Substitutions in a nanobody against an actinomycete N-acetyltransferase

The target is an N-acetyltransferase from Actinomycetes, possibly just one domain of it: MEPQVHDNAEQSRFEISTDAGPAGFAEYQLRDEGRTVAFVHTVIDPAFEGQGLGGRLARAALDAVRARGASVLPYCPFIRGWIAKHPEYVDLVPEEKRAKFDL

The starting nanobody, numbered sequentially like the target, is: QVQLVESGGGLVQAGGSLRLSCAASGSGLILNSMGWYRQAPGKQRELVAAITVKGLTNYGDFVKGRFTISRGNAKNTVYLQMNSLSVEDTAVYYCAATWLDSLGKLSLYWGQGTQVTVSS

Every structure and binding outcome here is computed, and none is measured.

1. We begin in the binder's CDR2, changing lysine 54 to tyrosine. The lysine only grazes the target's Asp19 and Ala20. Modelled with the target, this variant appears to be a weaker binder than the starting design, which remains our template, the best design so far. The variant has no reliable placement, and the lysine's faint contacts do not explain the loss.

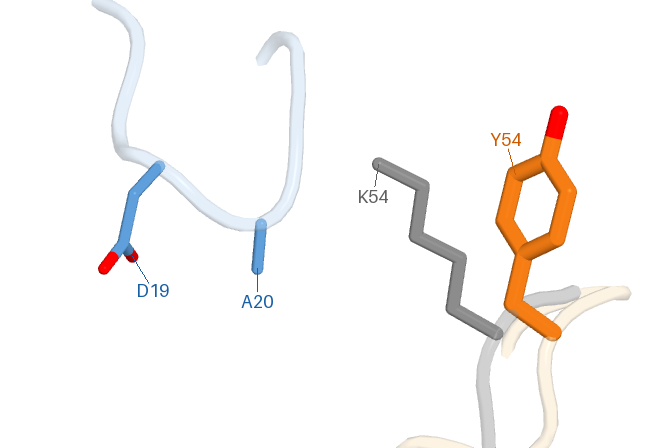
Lysine 54 to tyrosine, with the old side chain in gray, the new one in orange, and target residues Asp19 and Ala20 in blue. The close-ups each come from a single predicted structure, whose polar contacts are dashed; the description keeps to bonds found in a majority of the models.

2. In CDR3, we change lysine 105 to proline. The lysine lies against the target's Arg13 and Phe25 and forms a salt bridge with its Glu27. Introducing proline lowers the predicted affinity. No dependable complex emerges, perhaps because proline both removes the long side chain and constrains the loop's backbone.

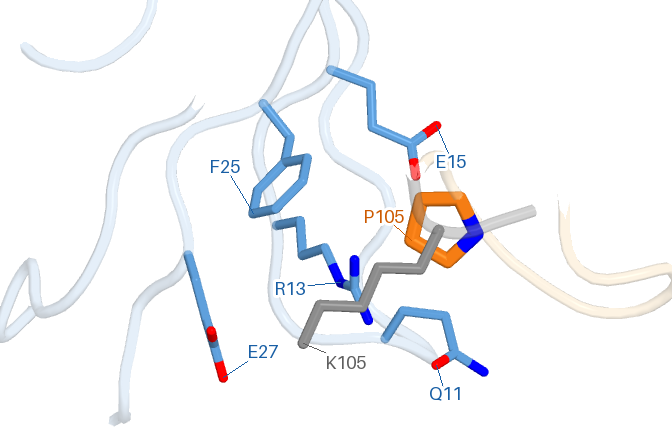
Lysine 105 to proline, near target residues Arg13, Phe25 and Glu27.

3. Also in CDR3, we change tryptophan 99 to phenylalanine. The tryptophan has no lasting contact with the target. Applied to the template, the substitution is predicted to favor binding, and we carry it forward. Phe99 makes no lasting contact either, so any benefit is presumably indirect, perhaps through the way a smaller ring lets the loop settle.

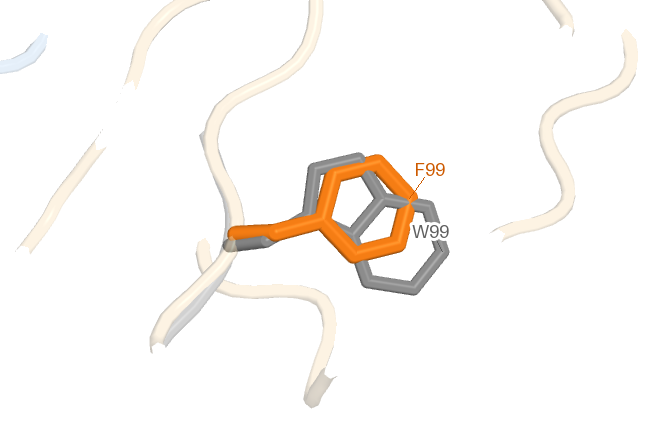
Tryptophan 99 to phenylalanine, with no target residue near enough to draw.

4. Now we change lysine 105 to tyrosine, replacing the side chain that meets the target's Arg13, Phe25 and Glu27. Placed in the template, tyrosine shifts predicted binding unfavorably. It hydrogen bonds to the target's Asn8 and rests against that residue, Gln11, Arg13 and Glu15. Contacts elsewhere are both gained and lost, so the cause is hard to isolate, but touching more residues evidently need not help.

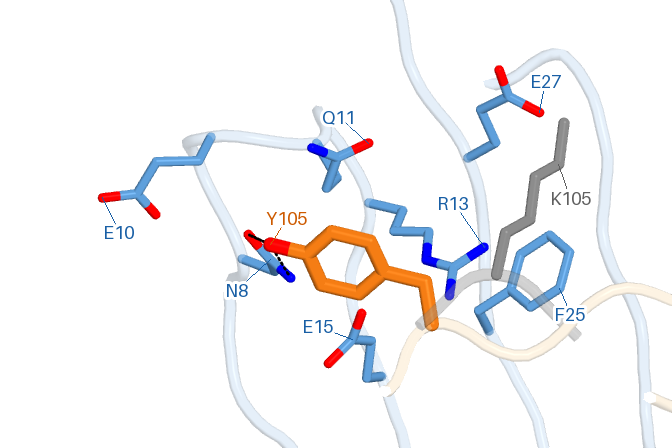
Lysine 105 to tyrosine, among target residues including Asn8, Gln11, Arg13 and Glu15.

5. In CDR2, we change asparagine 58 to tyrosine. The asparagine hydrogen bonds to the target's backbone at Pro46 and Glu49 and leans on its Ala47. In the prediction, this variant seems to bind far less strongly than the template. It finds no convincing position, probably because a bulky ring cannot reproduce a small amide's close fit to the backbone.

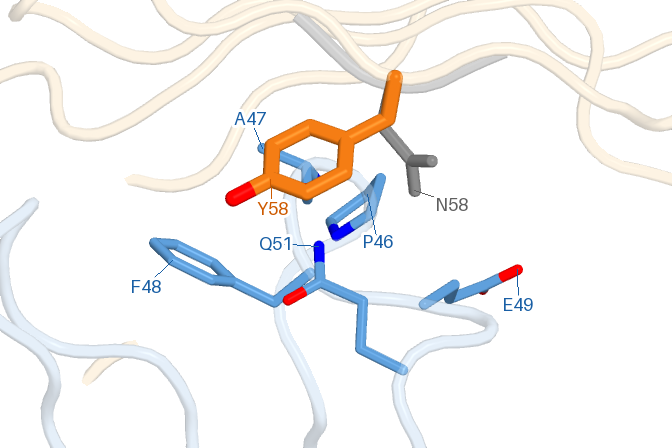
Asparagine 58 to tyrosine, overlaid on the template's pose beside target residues Pro46, Ala47 and Glu49.

6. In CDR3, we change leucine 106 to glutamate. In this template, the leucine sits against the target's Phe25 and Asp45. With glutamate in place, predicted binding falls sharply. The model cannot place the variant with confidence, and a likely reason is that a negative charge suits neither the aromatic ring nor the neighboring acid.

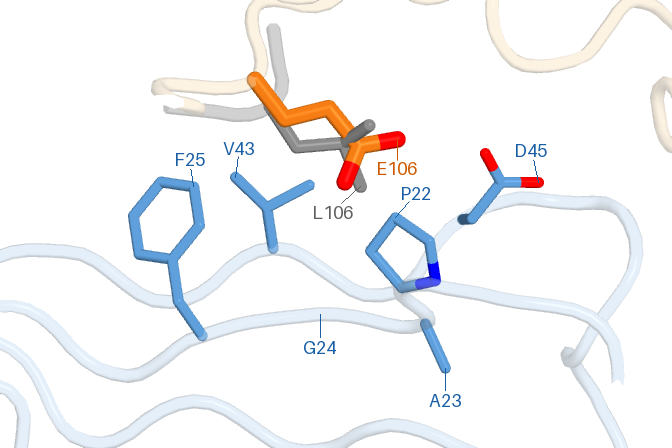
Leucine 106 to glutamate, overlaid on the template's pose near target residues Phe25 and Asp45.

7. Back in CDR2, we change leucine 56 to arginine. The leucine touches the target's Ala20 and Phe48. In the modelled complex, the variant looks like a weaker binder. Arg56 keeps the Phe48 contact and hydrogen bonds to the target's Gln51, but the binder's Thr52 leaves Phe48, and its Asn32 loses a hydrogen bond to the target's Pro22 backbone. The new polar contact may not repay those losses.

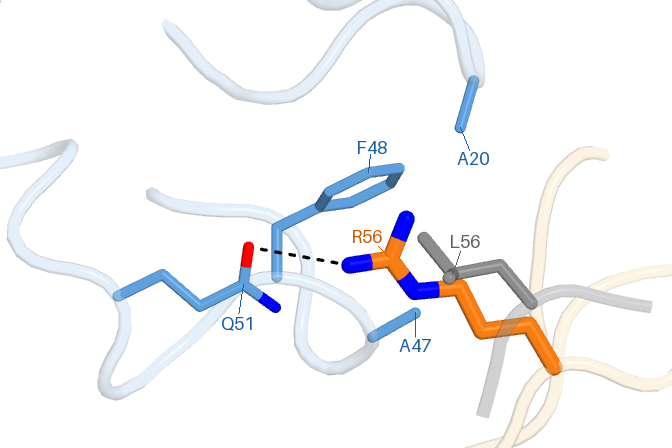
Leucine 56 to arginine, with target residues Ala20, Ala47, Phe48 and Gln51.

8. We change asparagine 58 to glutamate, replacing the amide that bonds to the target's backbone at Pro46 and Glu49. Introducing glutamate greatly lowers the computed affinity. Glu58 merely brushes the target's Ala47, Glu49 and Gln51. A carboxylate cannot donate hydrogen bonds to backbone carbonyls and may repel Glu49. Together with the tyrosine result, this suggests that the position needs both the size and the chemistry of asparagine.

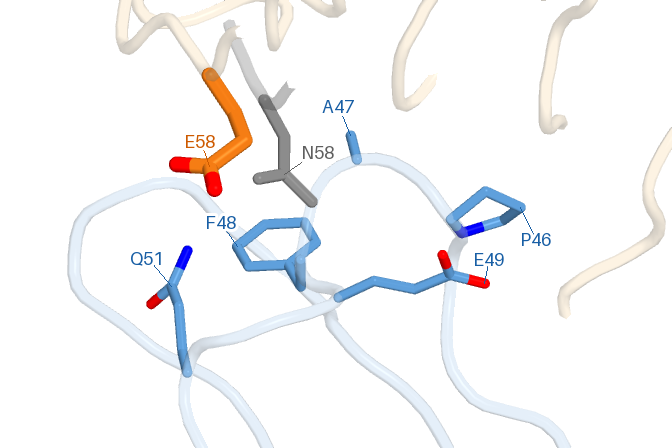
Asparagine 58 to glutamate, beside target residues Pro46, Ala47, Glu49 and Gln51.

9. We change lysine 105 to leucine, again replacing the partner of the target's Arg13, Phe25 and Glu27. Applied to the template, leucine favors binding in the model, and it joins Phe99 in a new template. Leu105 rests on the target's Gln11, and the salt bridge is gone. Elsewhere, the binder's Leu47 meets target Pro46, its Leu108 meets target Val43, and its Leu106 backbone hydrogen bonds to target Arg13. The binder's Asn32, Thr52 and Leu103 lose their contacts with target Pro22, Phe48 and Gln11, respectively. Tyrosine brings the same rearrangement with the opposite outcome, so the advantage may lie in how leucine itself fits.

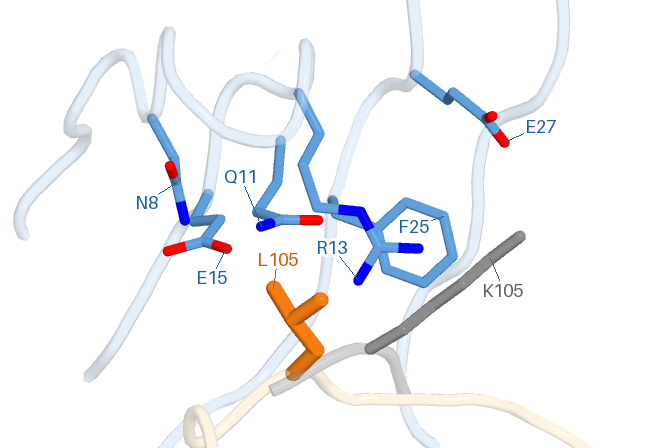
Lysine 105 to leucine, near target residues Gln11, Arg13, Phe25 and Glu27.

10. Next door, we change leucine 106 to aspartate. The leucine's steady contact is now its backbone hydrogen bond to the target's Arg13. Placed in the template, aspartate shifts predicted binding very unfavorably. No reliable complex forms in the model. As with glutamate, we can suspect the cost of putting an acid near the target's Phe25 and Asp45.

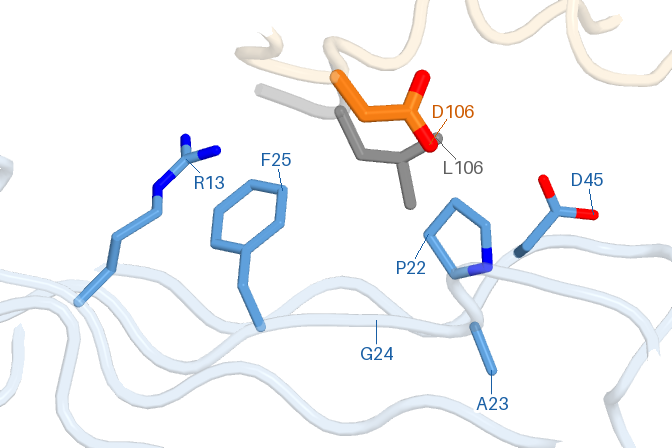
Leucine 106 to aspartate, overlaid on the template's pose near target residues Arg13, Phe25 and Asp45.

11. In CDR2, we change leucine 56 to isoleucine. The leucine lies against the target's Phe48. This variant is predicted to bind about as strongly as the template, which keeps its leucine. Ile56 only skims the target's Ala20, while the binder's Thr52 regains contact with Phe48, which may compensate.

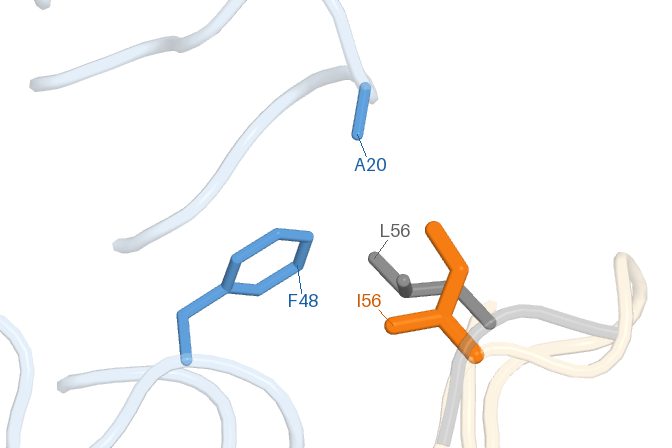
Leucine 56 to isoleucine, with target residues Ala20 and Phe48.

12. In CDR1, we change serine 33 to isoleucine. The serine hydrogen bonds to the target's Asp45. With isoleucine in place, computed binding drops steeply. The variant's position on the target is uncertain. A branched hydrocarbon cannot replace the hydroxyl's bond, and it may also crowd the aspartate.

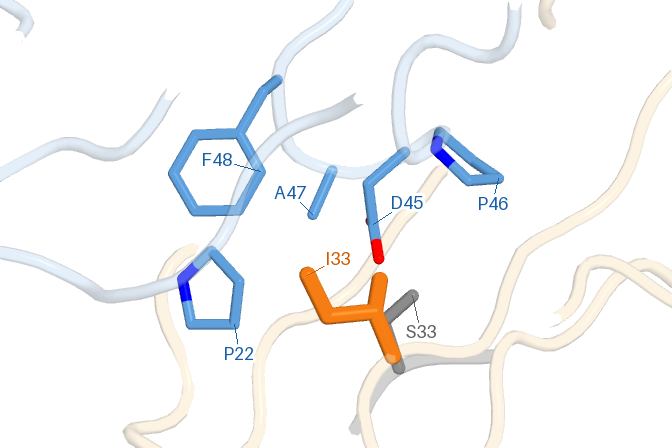
Serine 33 to isoleucine, overlaid on the template's pose near target residues Pro22, Asp45 and Phe48.

13. In CDR3, we change leucine 105 to isoleucine. The leucine rests on the target's Gln11. Modelled in the complex, this variant appears to be a much weaker binder. Ile105 still touches Gln11, although the binder's Leu56 loses the target's Phe48. These contacts hardly explain so large an effect, but branching closer to the backbone may alter the loop's shape.

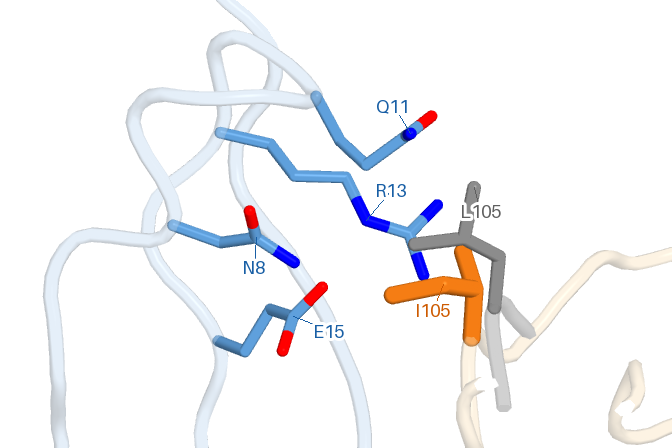
Leucine 105 to isoleucine, with target residues Asn8, Gln11, Arg13 and Glu15.

14. In the same loop, we change leucine 100 to tryptophan. The leucine sits against the target's Pro22. Introducing tryptophan greatly reduces the expected affinity. The model gives no trustworthy placement, and the large indole may simply not fit where leucine meets the proline ring.

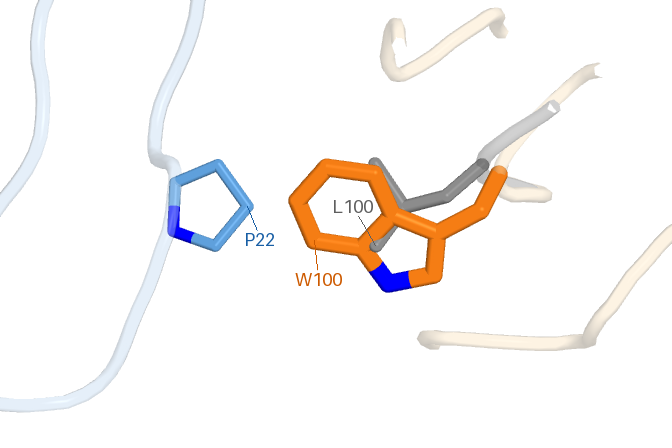
Leucine 100 to tryptophan, beside target residue Pro22.

15. In CDR1, we change serine 33 to glycine, at the position that hydrogen bonds to the target's Asp45. Applied to the template, glycine strongly disfavors predicted binding. The variant has no well-defined position on the target. Since a larger and a smaller residue both fare badly, the missing hydroxyl is the likeliest shared cause.

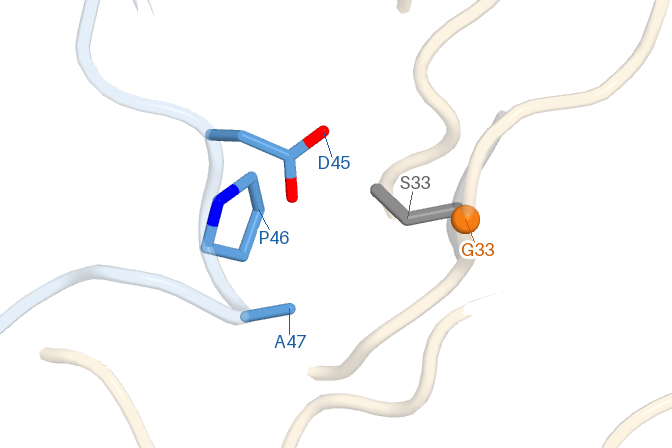
Serine 33 to glycine, with target residues Asp45, Pro46 and Ala47.

16. In CDR3, we change leucine 106 to phenylalanine. The leucine bonds through its backbone to the target's Arg13. Placed in the template, phenylalanine shifts computed binding far in the unfavorable direction. Phe106 keeps the backbone bond and touches the target's Pro22, Gly24, Phe25, Val43 and Asp45, while the binder's Leu56 loses the target's Phe48. The ring may nudge the binder out of its seat, which would mean that size matters here as well as charge.

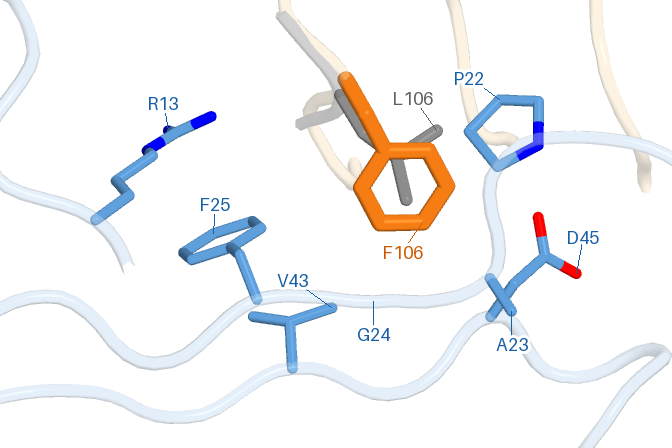
Leucine 106 to phenylalanine, among target residues including Arg13, Pro22, Phe25, Val43 and Asp45.

The best design overall carries two substitutions, tryptophan 99 to phenylalanine and lysine 105 to leucine. It is predicted to bind far better than the starting nanobody, with moderate confidence in the modelled interface.

Its sequence is: QVQLVESGGGLVQAGGSLRLSCAASGSGLILNSMGWYRQAPGKQRELVAAITVKGLTNYGDFVKGRFTISRGNAKNTVYLQMNSLSVEDTAVYYCAATFLDSLGLLSLYWGQGTQVTVSS

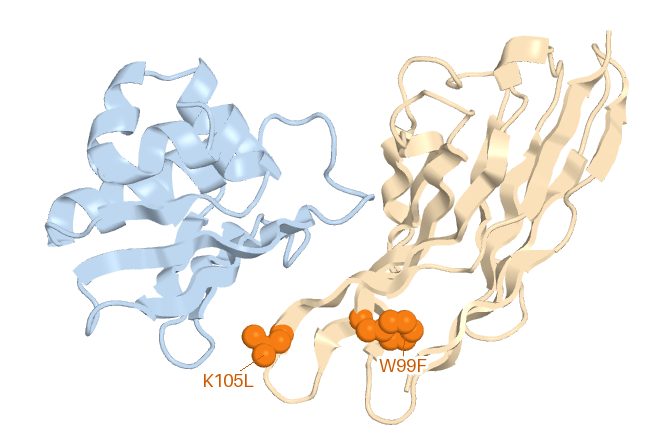
The whole final complex, with the target in pale blue, the binder in pale orange, and the binder's Phe99 and Leu105 as orange spheres.

So what does this target want from a binder? The predictions favor a close grip on its loop from Asp45 to Glu49. Small polar side chains on the binder, Asn32, Ser33 and Thr98, hydrogen bond to target Asp45, while the binder's Asn58 bonds to that loop's backbone. Around them, the binder's Tyr37, Leu47, Ala50 and Leu108 enclose target Pro46, with Tyr37 also bonding to target Glu49. Of these binder positions, only 33 and 58 are varied here, and both strongly prefer their original residues.

Beyond that core, the predictions favor medium-sized nonpolar side chains: Leu100 against target Pro22, Leu105 against target Gln11, and Leu106 with its backbone bonded to target Arg13. Binder position 56, near target Phe48, accepts leucine or isoleucine, and position 99 prefers phenylalanine to tryptophan without steadily touching the target. The predictions argue against acids at binder positions 58 and 106, aromatic rings at 54, 58, 100, 105 and 106, arginine at 56, proline or isoleucine at 105, and losing the hydroxyl at 33.